A helical minibinder against an HPt domain

The target is an HPt domain-containing protein from Paracoccaceae, shown here as a sequence that may be one domain of it: MAAITRLEPSESIAVDCSAVATLFRTHGSLLAEDVLMGHVEQITDRIAALDAAIGTPGCAPIAETARMLSGLATEIGLTSLAHTLTAVAQAETAGNHAAVPALWNRVKRIGDLSLVRLWDMPQLRM

The starting design is a 77-residue minibinder: MRRRRRFSLEEIEEAFEEILERLEEARRERGEDREEAIEEVEEIIEELEEHFRRYPDDRRAERRLHVFRKHLNFIKR

Backbone model:
């Protein structure tokens, strides 16, 4: 356990390479890439929309959307992002509203890390 | 550099690799270094968007560029 006191809390992100490989094997490279890009678009667009809505008076519950996004993330192998989105949904459903802002900040940070890792996958190399 | 030059396929691929490197740098850095990395990504994306506006002959690359734009917007929050 070296150097733990001088670094940002390390959040080990997991990308399920076998899920990505399965997607490409099932659909072929052109369709699989299109599905993957569509999932990334939905994930980024909807997280942005939720981020703008969170904290405004009358904000609708977000748990259902967070669960849907968790499913999309799972399908393209972004398992750390999926887990964190599920945690947001669970906190809201349990009435633990005080935990949601911190978990939401983790969603955004994990999302960035996940997208960087996803772009680096061999199936997306040009 | 002229803002309207045509990019070859190899140049587009190199630009995508540069975008990824700068996005990773933006994730690691803070303050001015982070802002600089973000600005560099923005510049590359804008140049490629102009390229595809003039030469829309590679839908796959254009789709990737669109998603890179979404990623950039995601981290600028």
């Amino acid at each position: 356990m070296a150097a733990i006191t001088r670094l940002e809390p390390s959040e080990s992100i997991a990308v399920d390479c076998s899920a990505v490989a399965t997607l490409f094997r099932t659909h072929g490279s052109l369709l699989a890439e299109d599905v993957l890009m569509g999932h990334v678009e939905q994930i980024t667009d909807r997280i942005a929309a939720l981020d703008a809505a969170i904290g405004t008076p009358g904000c609708a519950p977000i748990a259902e959307t967070a669960r849907m996004l968790s499913g999309l993330a799972t399908e393209i192998g972004l398992t750390s992002l999926a887990h964190t989105l599920t945690a947001v949904a669970q906190a809201e459903t349990a009435g633990n509203h005080a935990a949601v802002p911190a978990l939401w900040n983790r969603v955004k940070r994990i999302g960035d890390l996940s997208l960087v890792r996803l772009w680096d996958m061999p199936q997306l190399r040009m | 550099m002229r803002r309207r030059r045509r990019f070859s396929l190899e140049e587009i691929e190199e630009a995508f690799e540069e975008i990824l490197e700068r996005l990773e740098e933006a994730r690691r850095e803070r303050g001015e270094d982070r802002e600089e990395a973000i600005e560099e990504v923005e510049e590359i994306i804008e140049e490629l968007e102009e390229h595809f506006r003039r030469y829309p002959d590679d839908r796959r690359a254009e789709r990737r560029l669109h998603v890179f734009r979404k990623h950039l917007n995601f981290i600028k929050r």

The site is largely helical. It combines the target's acidic E33, D34, E41, D45, D51 and D112 with its nonpolar M37, V116, W119 and M126. Binder helix 3 makes most of the contacts, with helix 1 alongside. All structures and binding effects here are computed estimates that only experiments could confirm.

The first candidate, K to L at position 70 in helix 3, is set against the starting design, and its predicted binding is inferior. Lysine forms a salt bridge with target D45, whereas leucine only rests against target E41. Losing the charge pair probably explains the decline, and lysine stays.

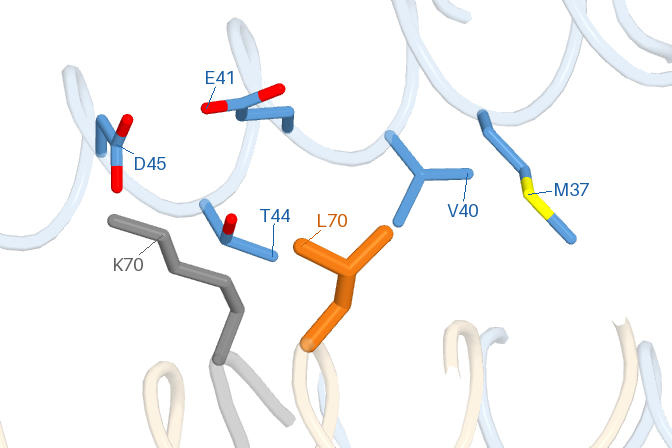
K to L at position 70 near target E41 and D45, with the old side chain gray, the new one orange and target residues blue. These views use one predicted model apiece and draw its polar contacts as dashes; the text goes by what most predictions agree on, which may be fewer bonds.

R to L at position 77, the binder's last residue, greatly strengthens predicted binding. Arginine pairs with target D51, while leucine packs against target A48 and K108. Nonpolar contact with alanine and the lysine's hydrocarbon stem may be worth more than an exposed salt bridge. This candidate becomes the working design.

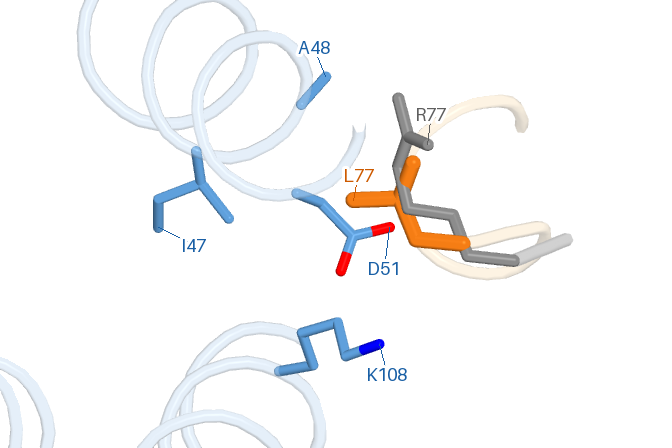
R to L at position 77, with target I47, A48, D51 and K108.

Substituting L to D at position 9, R to K at position 27 and R to M at position 63 sharply reduces predicted affinity. Previously, binder L9 grazes target M126, R27 meets target D112 and L113, and R63 bridges target D34 and E41. The candidate cannot be placed reliably, so its contacts offer no explanation, and it is dropped.

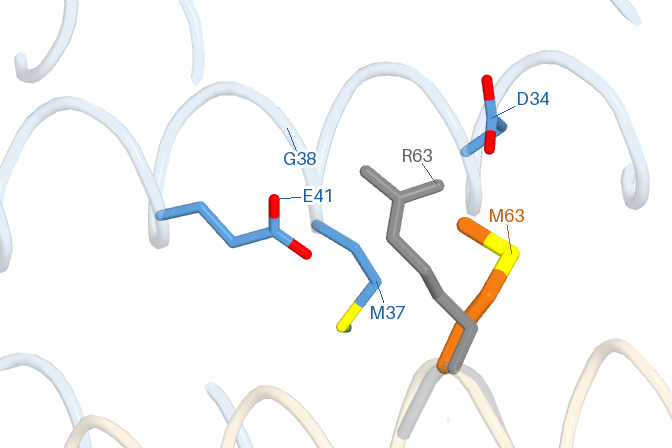
R to M at position 63, laid onto the earlier pose, with target D34, M37 and E41.

R to H at position 63 yields a binder predicted to match the working design. Histidine replaces the salt bridges to target D34 and E41 with hydrogen bonds and still touches target M37. A polar partner for these acids appears sufficient, but with no gain, arginine stays.

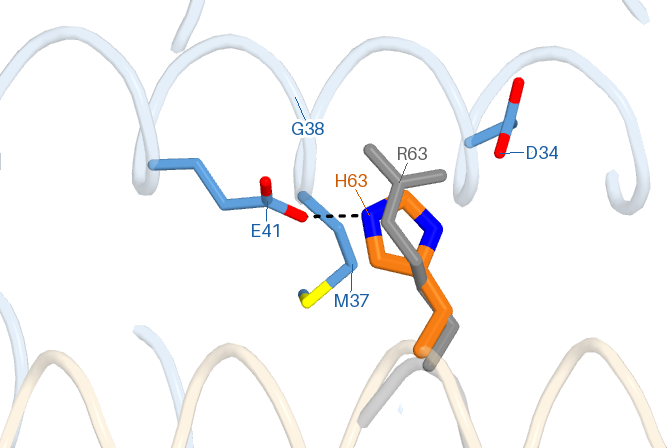
R to H at position 63, with target D34, M37 and E41.

For E to Y at position 24 with R to M at position 63, the prediction is poorer binding. Tyrosine keeps the contact with target V116 and adds a hydrogen bond to target D120. Methionine retains target M37 but cannot bridge D34 and E41, a plausible though unisolated cause. Neither substitution is kept.

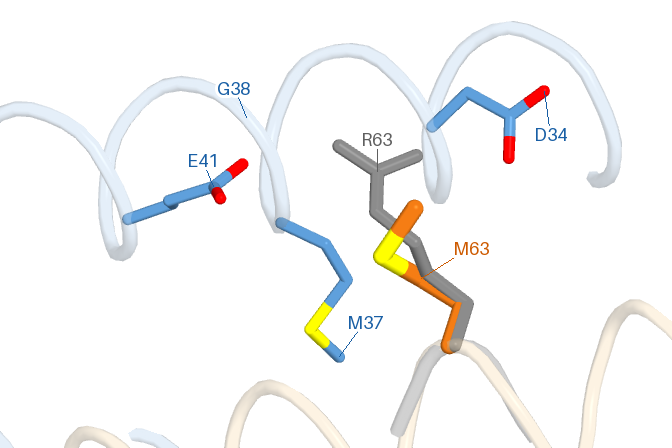
R to M at position 63, with target D34, M37 and E41.

Set against the working design, V to A at position 67 with H to Q at position 71 is predicted to be far inferior. Alanine loses valine's contacts with target M37, V40 and E41, keeping W119. Glutamine preserves hydrogen bonds to target D112 and W119 but leaves V116. Reduced packing along helix 3 may be responsible, and the pair is discarded.

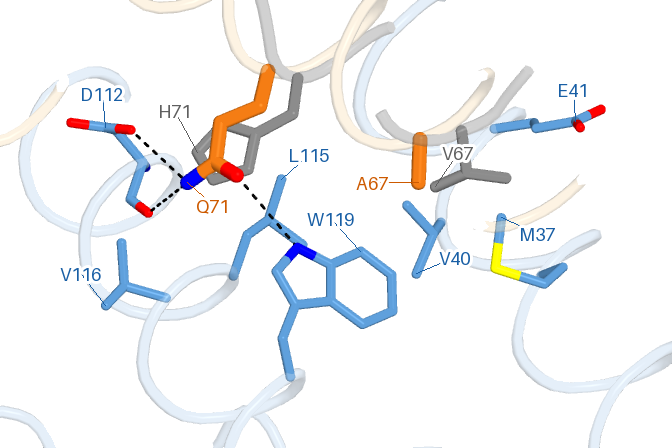
V to A at position 67 and H to Q at position 71, with target M37, V40, D112 and W119.

R to E at position 60 with R to F at position 63 greatly weakens predicted binding. Position 60 exchanges a salt bridge with target E33 for a like charge beside it. Phenylalanine finds target L36 and L124 but abandons D34 and E41. Both changes seem ill suited to this acidic patch, and both arginines remain.

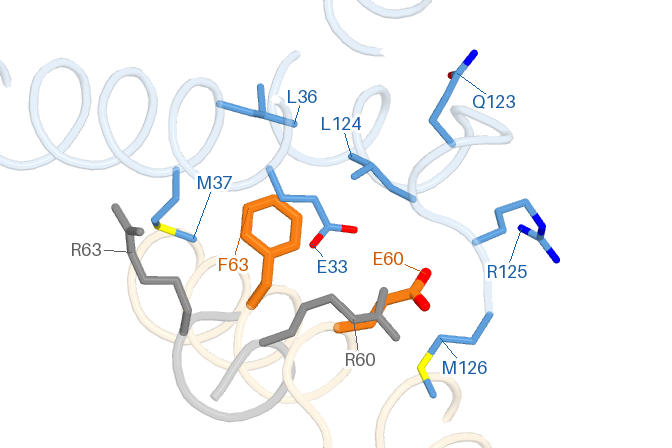
R to E at position 60 and R to F at position 63, with target E33, L36, M37 and L124.

Substituting F to L at position 68 and F to D at position 74 is roughly neutral for predicted affinity. Leucine still touches target W119. Aspartate gives up the ring's contacts with target T44, I47, K108, G111 and D112, settling by A48 and the like-charged D51. The binder shifts, and the contacts do not explain why this is tolerated. The working design stands.

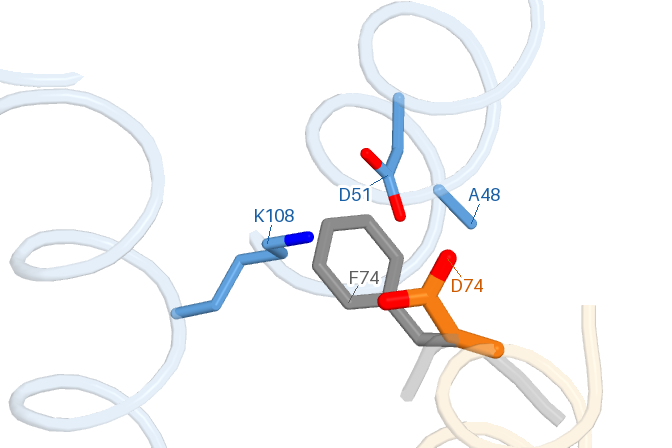
F to D at position 74, the old binder laid onto the new pose, with target A48, D51 and K108.

I to A at position 75 with L to A at position 77 yields a much looser binder in the model. Position 75 now only brushes target D112, and position 77 loses target A48 and K108. Methyl groups are probably too short to reach these surfaces, so the larger residues stay.

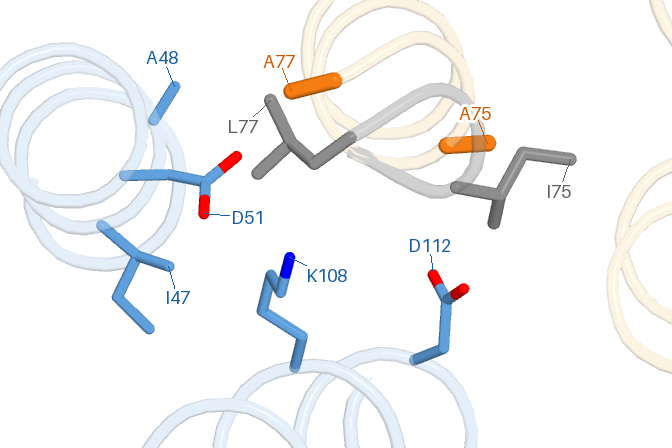
I to A at position 75 and L to A at position 77, with target A48, K108 and D112.

For L to E at position 20 with F to Y at position 68, the prediction is improved binding. Both positions touch target W119 before and after, and binder R60 gains contact with target L30. More polar groups may suit a partly exposed tryptophan, but the contacts leave the cause unclear. Both substitutions enter the working design.

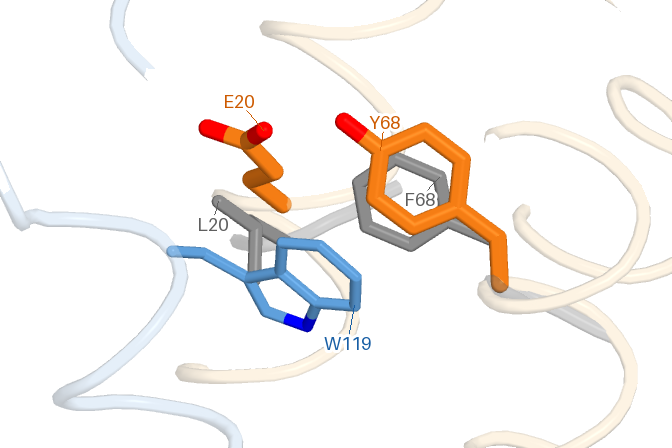
L to E at position 20 and F to Y at position 68, with target W119.

Compared with this design, R to T at position 64 gives far inferior predicted binding. Arginine bridges target E33, hydrogen bonds to the backbone of target L124 and packs among M37, W119, L124 and M126. Threonine retains only W119 and M126, and the binder shifts. Arginine's reach and charge both seem useful, and it stays.

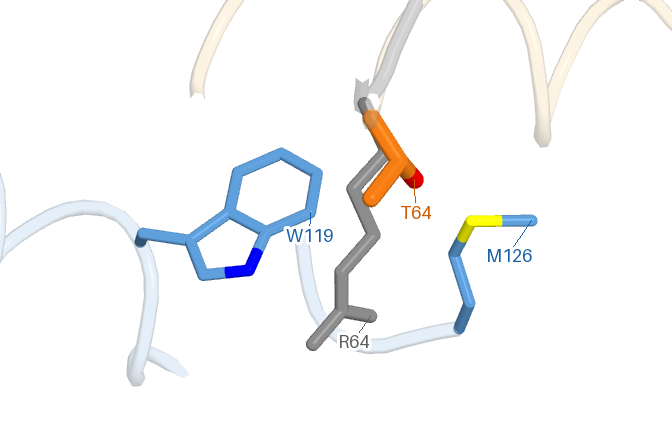
R to T at position 64, the old binder laid onto the new pose, with target W119 and M126.

H to Q at position 66 greatly weakens predicted binding. Histidine lies against target E41, whereas glutamine scarcely reaches target M37. The binder moves, and helix 1 loses contacts with target V116, W119 and M126. The ring may help to seat the binder, and it is retained.

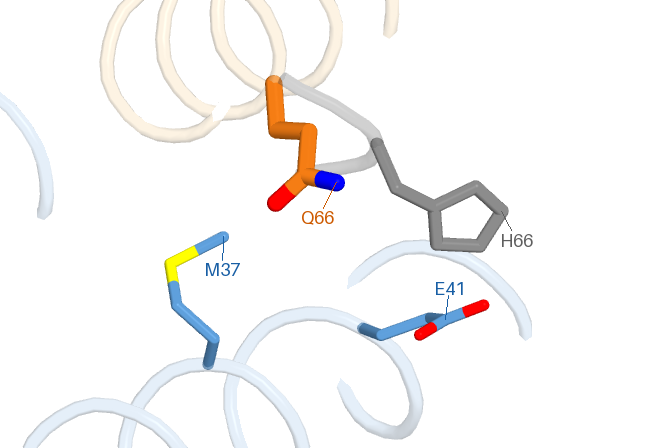
H to Q at position 66, with target M37 and E41.

Substituting E to A at position 13 and H to I at position 66 sharply reduces predicted affinity. Alanine loses target M126, and isoleucine, like glutamine, leaves target E41 and just grazes M37. This is consistent with a preference for histidine, although either substitution could contribute. Neither is kept.

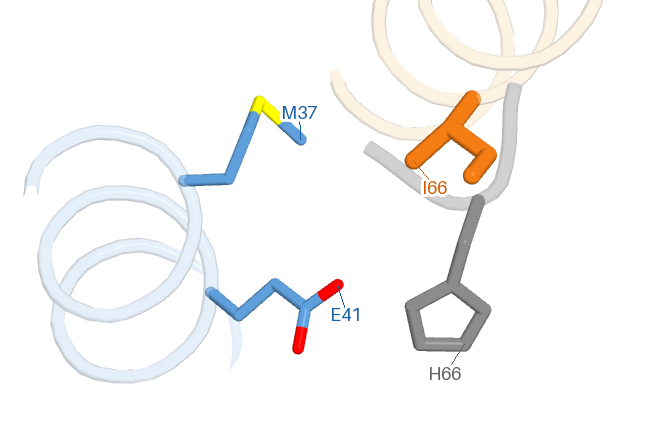
H to I at position 66, with target M37 and E41.

F to L at position 16 in helix 1 yields a much looser predicted binder. Phenylalanine packs against target M126, but leucine makes no lasting target contact, and binder E13 also loses M126. Phenylalanine stays, its shape apparently suiting this methionine.

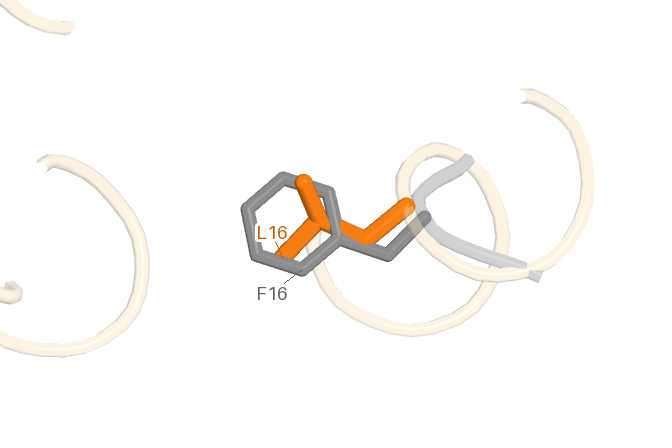
F to L at position 16, the old binder laid onto the new pose, with no target residue close enough to draw.

For L to F at position 77, the prediction is much poorer binding. Leucine's packing on target A48 and K108 gives way to glancing contact with target D51 and K108. The position seems to depend on fit as well as nonpolar character, and leucine remains.

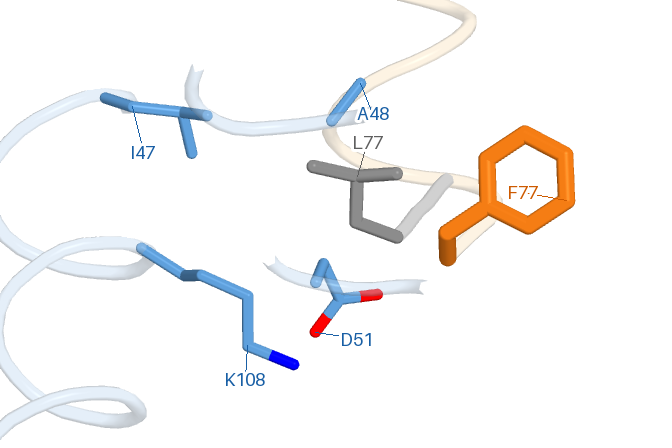
L to F at position 77, with target A48, D51 and K108.

Against the working design, F to W at position 16 with F to L at position 74 is predicted to be far inferior. Tryptophan loses target M126, while leucine keeps most of the old contacts except target K108. Since an earlier candidate tolerates aspartate at 74, position 16 is the likelier cause, though this is not isolated. The pair is dropped.

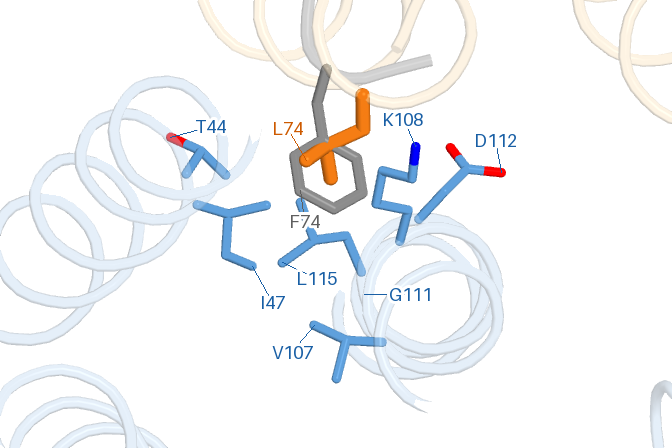
F to L at position 74, with target T44, I47, K108 and D112.

E to I at position 13, R to E at position 27 and V to A at position 67 together strengthen predicted binding. Isoleucine keeps target M126 and may suit it better than glutamate does. Position 27 still touches target D112, L113 and V116 despite its reversed charge. Alanine again retains only target W119, while binder K70 gains target E41. The contacts do not explain the gain, but they show that alanine at 67 can be accommodated. All three substitutions are kept.

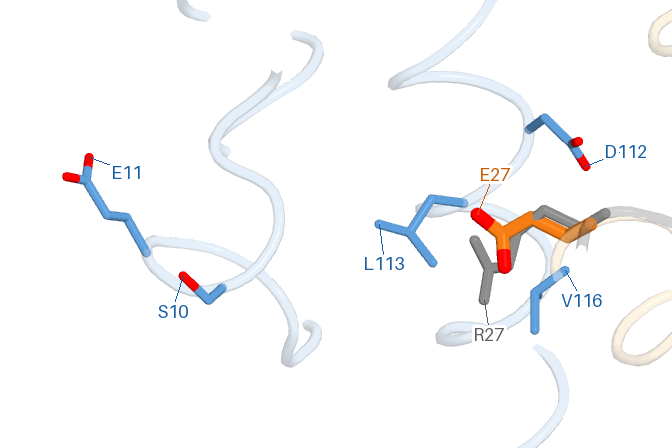
R to E at position 27, with target D112, L113 and V116.

This candidate is the best overall, with a confidently modelled interface and far better predicted binding than the start. It carries I13, E20, E27, A67, Y68 and L77: MRRRRRFSLEEIIEAFEEIEERLEEAERERGEDREEAIEEVEEIIEELEEHFRRYPDDRRAERRLHAYRKHLNFIKL

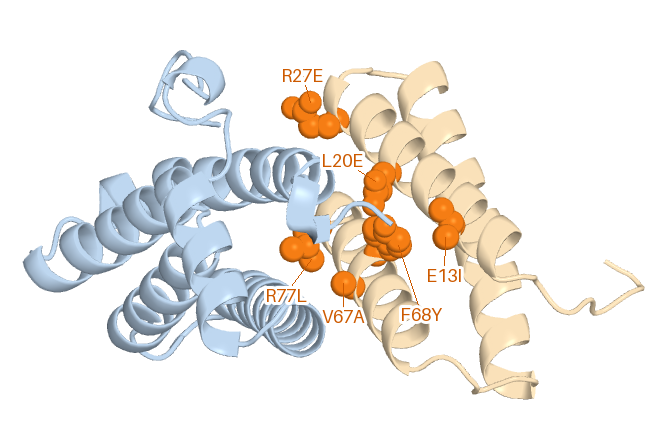
The final complex, target pale blue and binder pale orange, with side chains that differ from the start as orange spheres.

The predictions favor a helix 3 that answers the target's acids. Binder R64 pairs with target E33 and binder K70 with target D45, while binder H66 lies against target E41. Arginine or histidine serves at position 63. Binder R60 near target E33 and binder H71 at target D112 and W119 also look worth keeping, though neither is changed alone.

At the ends of the site, the predictions favor well-fitted nonpolar side chains: binder F16 against target M126, and binder L77 against target A48 and K108. Around target W119, binder E20 and Y68 are favored as a pair, while positions 67 and 74 allow some latitude depending on the other substitutions. The changes to avoid are removing polar partners from the acidic patch, placing a negative charge beside target E33, and departing from the favored shapes at binder positions 16 and 77.